# Editing a minibinder against a peptidylprolyl isomerase

The target is a peptidylprolyl isomerase: MGVEIETLTPGDGRTFPKKGQRVVVHYVGTLADGKVFDSSRSRGKPFKFKIGHQEVIRGWEEGVAQMSVGQRAKLICSPDYAYGSKGHPGVIPPNATLTFDVDPELC

The starting minibinder: PSPEERVRRMFRRVTRGIRRASYVDKYFVRYAKFQLIKLINEREDEGASEEEIEEYFRAFERVLREVIERFARQ

Predicted complex (target, then binder):
């Protein structure tokens, strides 16, 4: 359970990011009711992080690691793989399942 | 050092030995890291100098310490 990967655009199926690799993504994050809580697209700048360095939620760590070059997918992250039972008041509700439309530009 | 490594070093430093408002947990730490990396990514893409980036790290660290200390007092 944890993170479910719903492919929107297939990738090459063979080239995946490695631990420590810098990944550049655009994303749109939505709550269970469809409300957008964060979006790189509204900012016009992609997000860049090193996979495997615990800089992002567990759902991204595991989900993006399973995405191949060219793939765009929804990552559906259970609360334990997102921000847990507490959430972040005013931003993320308690026990929130978060869905991210993730579009890596380069792996 | 890379921006990601600087973030890791800062969080290690700031959270060292802190006992804890219950709010300072692994979820809070990952959320705060994400926000800082997002800020640094944006400033680098806008052409910020290394000196400006250092100032952003310092400012963020100061605010982070204040937030953590406030929760620790409660």
């Amino acid at each position: 359970m944890g993170v479910e990967i719903e492919t929107l655009t297939p990738g090459d199926g063979r080239t995946f990011p490695k631990k420590g690799q810098r990944v550049v993504v655009h994303y749109v994050g939505t709550l269970a009711d469809g409300k957008v809580f964060d979006s790189s697209r509204s900012r016009g700048k992609p997000f860049k992080f090193k996979i495997g360095h615990q800089e992002v939620i567990r759902g991204w760590e595991e989900g993006v690691a399973q995405m191949s070059v060219g793939q765009r997918a929804k990552l559906i992250c259970s609360p334990d793989y997102a921000y847990g039972s507490k959430g972040h008041p005013g931003v993320i509700p308690p026990n929130a399942t978060l869905t991210f439309d993730v579009d890596p530009e380069l792996c | 050092p890379s921006p990601e490594e600087r973030v890791r070093r800062m969080f290690r430093r700031v959270t060292r030995g802190i006992r804890r408002a219950s709010y300072v947990d692994k979820y809070f730490v990952r959320y705060a890291k994400f926000q800082l990396i997002k800020l640094i990514n944006e400033r680098e893409d806008e052409g910020a100098s290394e000196e400006e980036i250092e100032e952003y790290f310092r400012a963020f660290e100061r605010v982070l310490r204040e937030v953590i200390e406030r929760f620790a007092r409660q």

All structures and binding effects here are model predictions, not experimental findings.

## 1. F28L and K33E

In the binder's second helix, F28 grazes target H88 and K33 lies against target E55. What is the verdict on F28L with K33E?

Unfavorable: predicted binding is much weaker, and the model cannot place the binder reliably. A glutamate beside target E55 could be repelled, though the lost ring at 28 may also matter.

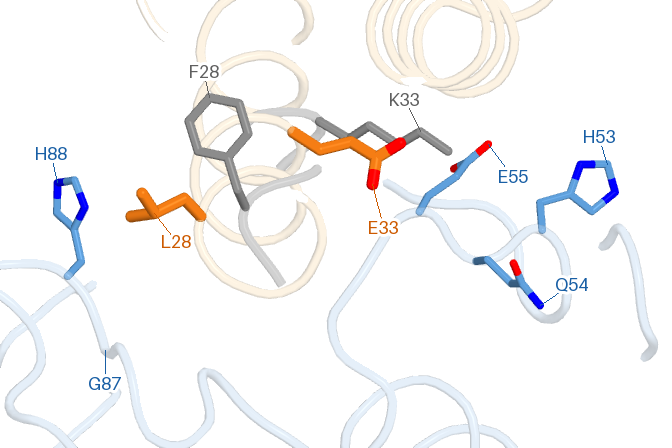
K33E and F28L near target E55 and H88, with old side chains gray, new ones orange and target residues blue. In every panel, a dashed line is a polar contact in that particular model; the discussion ignores those that don't recur across predictions.

## 2. F34Y and N41A

On the same helix, F34 sits among target Y27, F47, V56 and W60, while N41 hydrogen-bonds to the backbone of target K48. Do F34Y and N41A compromise binding?

Yes, severely, in the prediction, and no dependable complex emerges. Tyrosine's hydroxyl may fit this largely nonpolar pocket poorly, and alanine cannot make asparagine's side-chain bond. Either could be responsible.

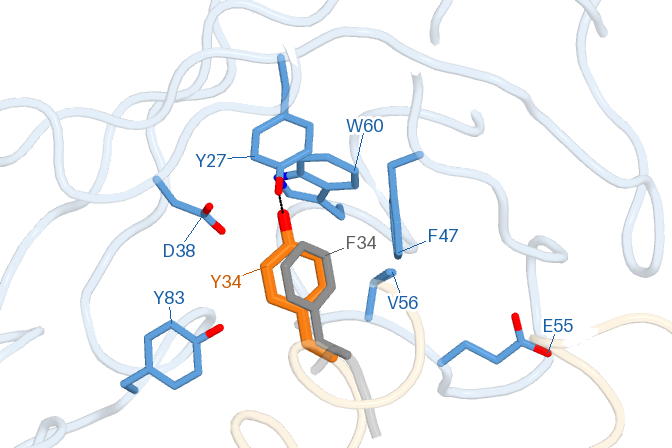
F34Y among target Y27, F47, V56 and W60.

## 3. F34H and E42D

F34 fills that aromatic pocket, whereas its helix neighbor E42 has no lasting target contact. What do F34H and E42D do to affinity?

They lower predicted affinity sharply, leaving the binder's position uncertain. The smaller, more polar histidine probably fills the pocket badly, although aspartate could also weaken the helix.

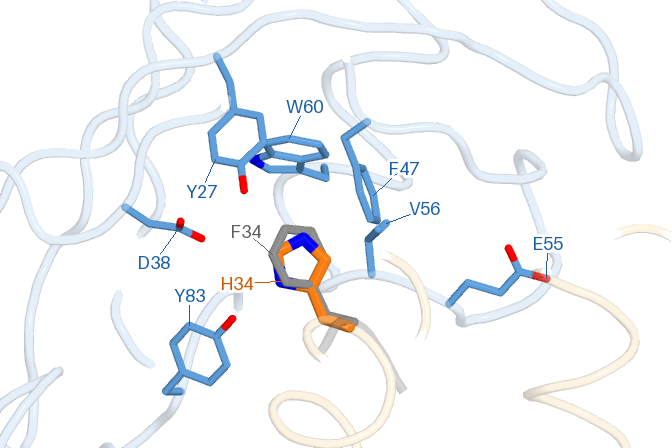
F34H with target Y27, F47, V56 and W60.

## 4. Y23S and V24L

In the binder's loop, Y23 brushes target K86, H88 and P89, and V24 makes no regular contact. What happens with Y23S and V24L?

Binding likely stays put. Neither new residue engages the target, and binder D25 loses its salt bridge to target K86, suggesting that these loop contacts contribute little. The starting design stays.

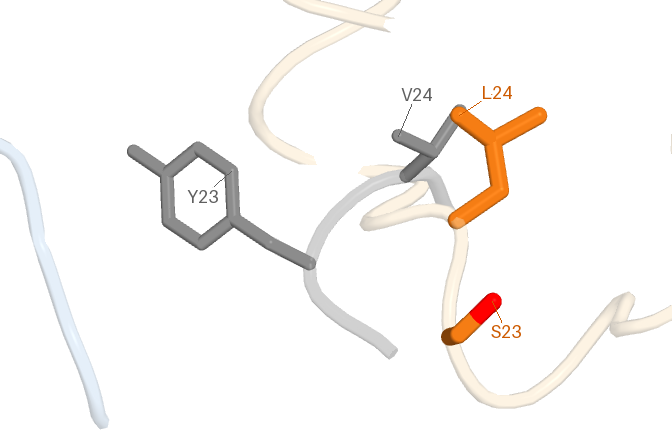
Y23S and V24L, with the old binder laid onto the new pose and no target residue close enough to draw.

## 5. E4I and E44Y

E4, in the binder's first helix, forms a salt bridge with target R22 and lies against target K50 and the like-charged E55. Binder E44, in the second, has no steady partner. How do E4I and E44Y fare?

Unfavorably: modelled binding falls steeply, with no trustworthy docking. Trading two acids for bulky, uncharged residues may spoil the match with the target's basic side chains.

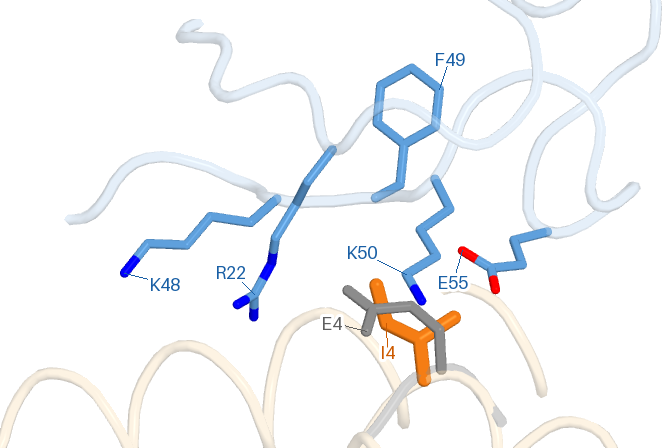
E4I near target R22, K50 and E55, with the variant laid onto the earlier pose.

## 6. Y27F and I37L

In the second helix, binder Y27 rests against target D80, A82, Y83 and G84, and binder I37 against target F47 and E55. Do Y27F and I37L compromise binding?

No, they are a predicted improvement, and both carry forward. F27 keeps the same neighbors, L37 additionally reaches target F49, and binder K38 stops leaning on target R43. Leucine may fit better and generally favors helices, but neither edit is tested alone.

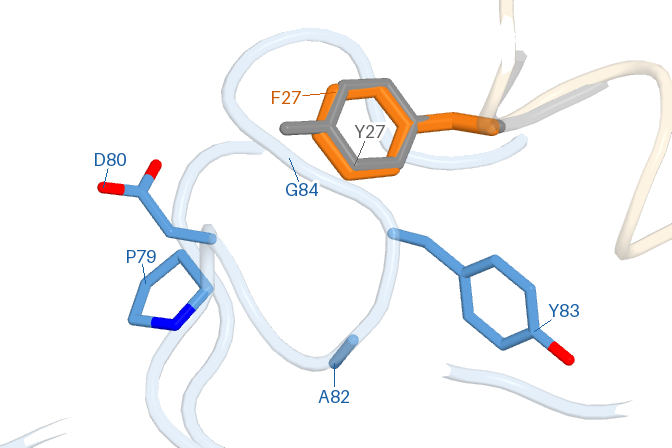
Y27F beside target D80, A82, Y83 and G84.

## 7. E4A and L37D

Binder E4 still pairs with target R22, and L37 covers target F47, F49 and E55. What do E4A and L37D do to affinity?

They greatly lower the predicted affinity, and no convincing arrangement remains. Aspartate would put a negative charge against aromatic rings and beside target E55, a plausible penalty, while alanine gives up the salt bridge.

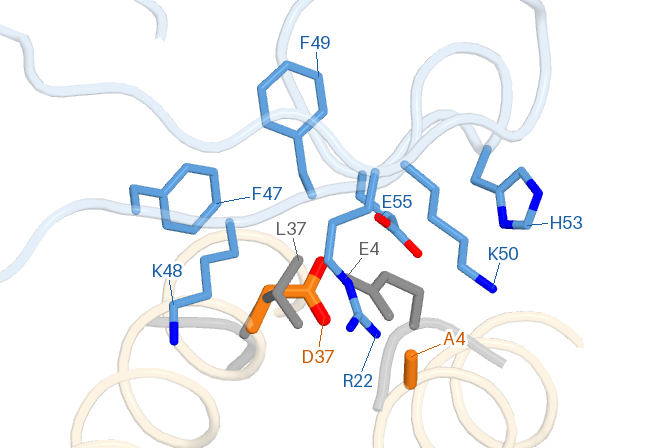
E4A and L37D near target R22, F47, F49 and E55, with the variant laid onto the earlier pose.

## 8. Y31F and K38N

Along the second helix, Y31 meets target Y83 and H88. Binder K38 forms a salt bridge with target D38, touching target F47 and lying near the like-charged R43. What happens with Y31F and K38N?

Binding likely drops a long way, and the model finds no secure placement. Short, neutral asparagine cannot replace the salt bridge, though tyrosine's missing hydroxyl could also count.

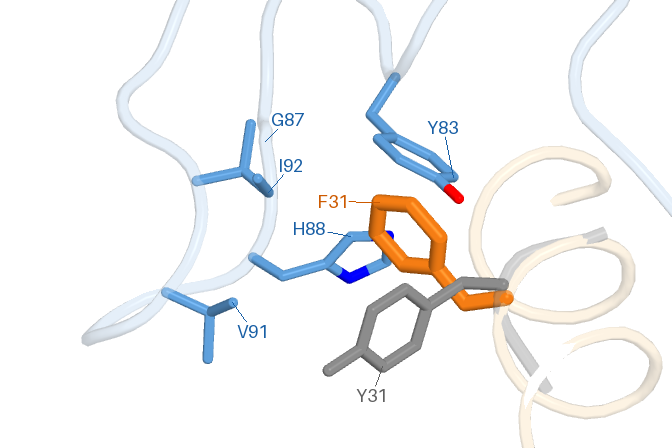
Y31F near target Y83 and H88, with the variant laid onto the earlier pose.

## 9. F27Y and E46L

Binder F27 lies along target D80, A82, Y83 and G84, while E46, late in the second helix, has no sustained contact. What is the verdict on F27Y with E46L?

Favorable: predicted binding is much stronger, and this becomes the best design so far. The restored tyrosine now hydrogen-bonds to target D80. Binder V14 gains a backbone hydrogen bond to target H88, and binder I18 and Y23 settle against target P89 and K86, respectively. Binder S2 and E4 lose their bonds to target K50 and R22, so the E4 salt bridge appears dispensable here.

L46 stays clear of the target and may act through the binder's fold. The credit cannot be divided between the edits.

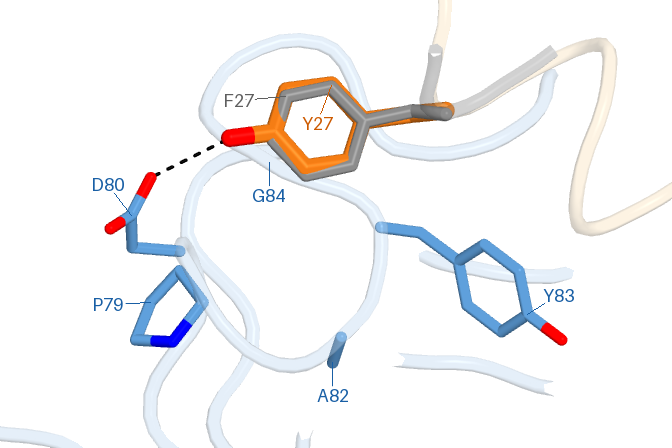
F27Y beside target D80, A82, Y83 and G84.

## 10. Y23D and V24L

Loop residue Y23 now leans on target K86 and P89, while V24 remains unengaged. Do Y23D and V24L compromise binding?

No, the prediction roughly matches the best design so far, which stays. D23 forms a salt bridge with target K86, binder S22 adds a backbone hydrogen bond to it, and L24 finds no partner. The new bonds may merely offset the ring's lost contacts.

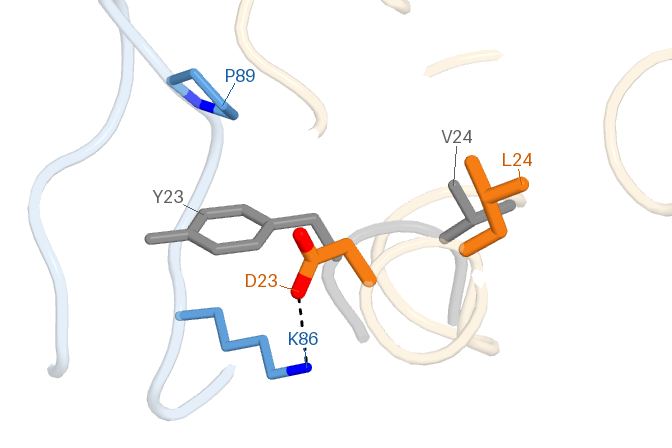
Y23D and V24L with target K86 and P89.

## 11. R30E and Y31M

R30, in the second helix, touches target Q54 and hydrogen-bonds to the backbone of target V56. Binder Y31 contacts target Y83, H88 and V91. What do R30E and Y31M do to affinity?

They cut predicted affinity heavily, and the complex becomes uncertain. Glutamate cannot donate arginine's hydrogen bond, and methionine lacks tyrosine's ring and hydroxyl. Either loss could explain it.

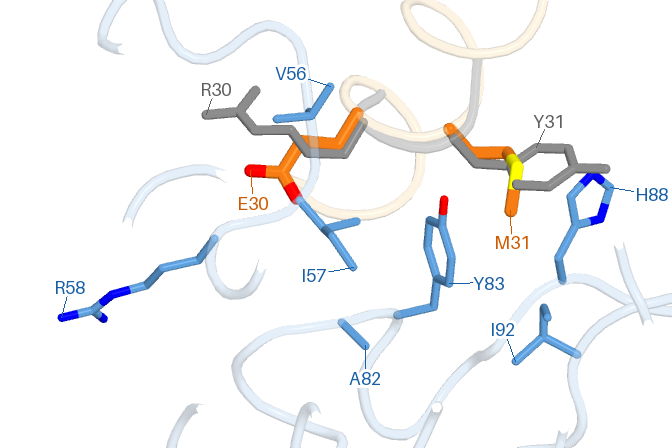
R30E and Y31M near target V56, Y83 and H88.

## 12. F28E and N41D

Binder F28 now rests on target H88, and N41 both touches target K48 and bonds to its backbone. What happens with F28E and N41D?

Binding likely falls markedly. Yet E28 hydrogen-bonds to target H88, D41 keeps a backbone bond, and binder D25 and E44 gain salt bridges. Meanwhile, binder Y31 leaves target V91 and D45 loses its bridge to target K48. New polar bonds may not repay the lost packing and the cost of stripping water from charges.

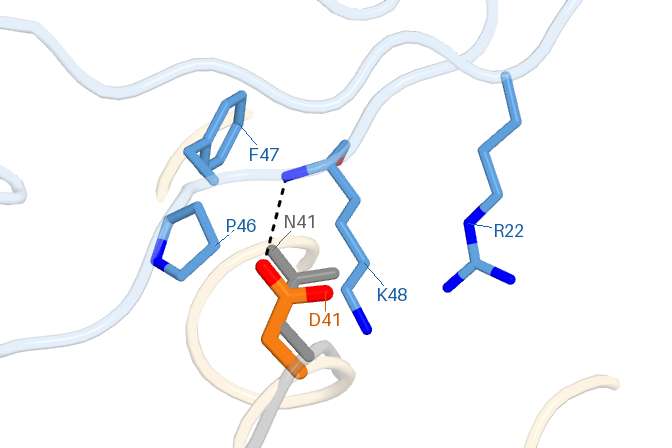
N41D beside target P46, F47 and K48.

## 13. Y27H and F57W

Binder Y27 bonds to target D80, and F57, in the third helix, skims target E55. How do Y27H and F57W fare?

Indifferently: no real change is predicted, and neither is kept. H27 hydrogen-bonds to the backbone of target A82 instead, and W57 meets target E55 more fully. Position 27 seems to accept several kinds of ring.

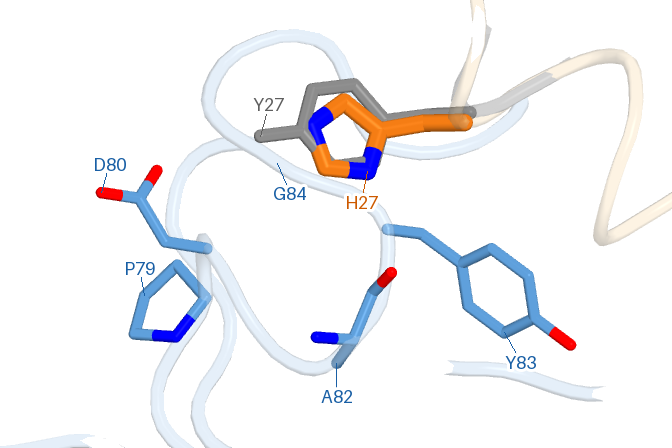
Y27H beside target D80, A82, Y83 and G84.

## 14. F34W and D45Q

Binder F34 occupies the aromatic pocket, and D45, further along its helix, forms salt bridges with target K45 and K48. Do F34W and D45Q compromise binding?

No, modelled binding holds level, and the best design so far stays. W34 hydrogen-bonds to target Y27 and also reaches target I57 and F100, while Q45 only touches target K45. The pocket apparently accepts a larger ring with a well-placed polar group, though a gain there could mask the lost salt bridges.

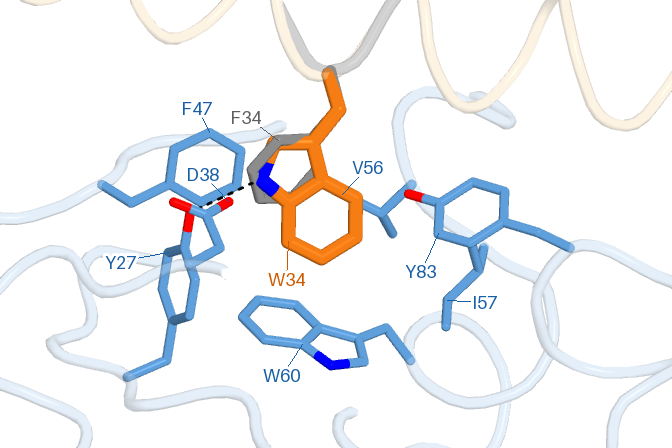
F34W among target Y27, F47, V56, I57 and W60.

## 15. G17W and N41I

Loop residue G17 just reaches target P89, and binder N41 holds the backbone of target K48. What do G17W and N41I do to affinity?

They lower predicted affinity drastically, with no reliable bound structure. Isoleucine's side chain cannot hydrogen-bond, and tryptophan may distort a loop that needs glycine's flexibility.

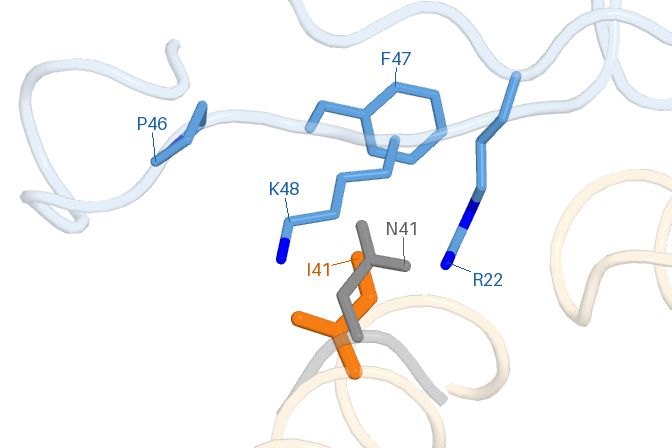
N41I near target F47 and K48, with the variant laid onto the earlier pose.

## 16. Y23Q and Y31D

Binder Y23 lies against target K86 and P89, and Y31 against target Y83, H88 and V91. What happens with Y23Q and Y31D?

Binding likely goes well down. Q23 only brushes its neighbors, and D31 hydrogen-bonds to target H88 but misses V91. Binder V14, I18 and F28 also lose contacts around target H88 and P89. Since position 23 tolerates other edits, the lost ring at 31 is the likelier cause.

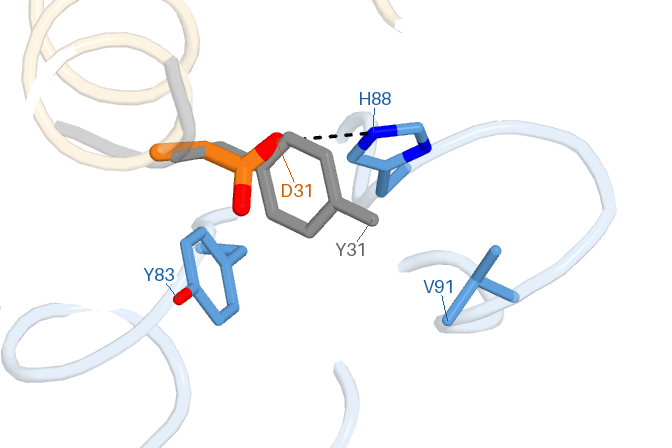
Y31D with target Y83, H88 and V91.

## 17. K33L and F57N

Binder K33 lies against target E55, which F57 only skims. What is the verdict on K33L with F57N?

Indifferent: predicted binding is essentially unchanged, so neither is kept. L33 maintains the contact, N57 drops away, and binder D45 loses its bridge to target K45. Position 33 seems not to require a positive charge.

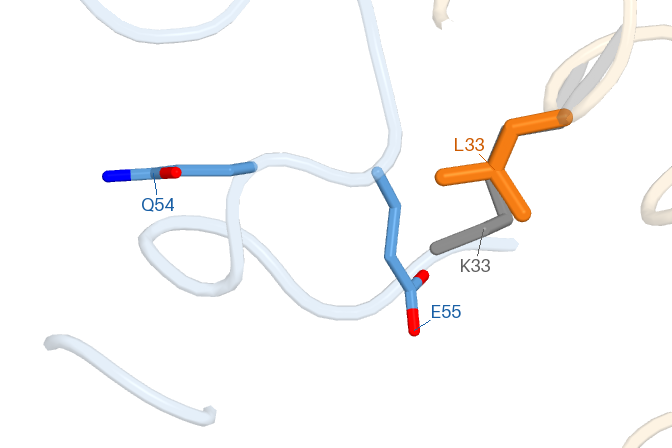
K33L beside target Q54 and E55.

## What this target wants

The best design overall comes from round 9. It differs from the start by I37L and E46L and is predicted to bind much more strongly, with a confidently modelled interface.

Its sequence: PSPEERVRRMFRRVTRGIRRASYVDKYFVRYAKFQLLKLINEREDLGASEEEIEEYFRAFERVLREVIERFARQ

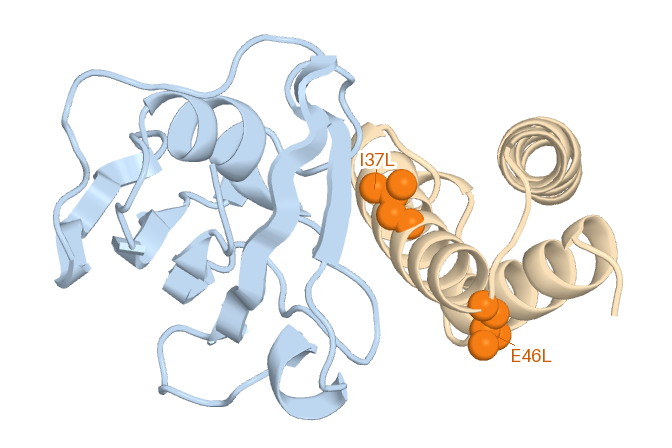
The final complex, with the target pale blue, the binder pale orange and side chains that differ from the start as orange spheres.

The predictions favor an interface carried by the binder's second helix. They favor phenylalanine or tryptophan at 34 in the aromatic pocket, tyrosine at 31 against target Y83 and H88, phenylalanine at 28, and a ring at 27, where tyrosine can bond to target D80. Leucine at 37 covers target F47, and leucine at 46 may help indirectly.

Around this core, they favor keeping binder R30 and N41 for hydrogen bonds to the target's backbone, and K38 for its salt bridge to target D38. Binder positions 23, 24 and 57 look permissive, and 33 accepts lysine or leucine.

The predictions disfavor acids at binder positions 28, 30, 31, 33, 37 and 41, and tyrosine or histidine at 34. Every variant replacing binder E4, Y31 or N41 also fares much worse. Because all edits come in pairs, each single-position preference remains an inference.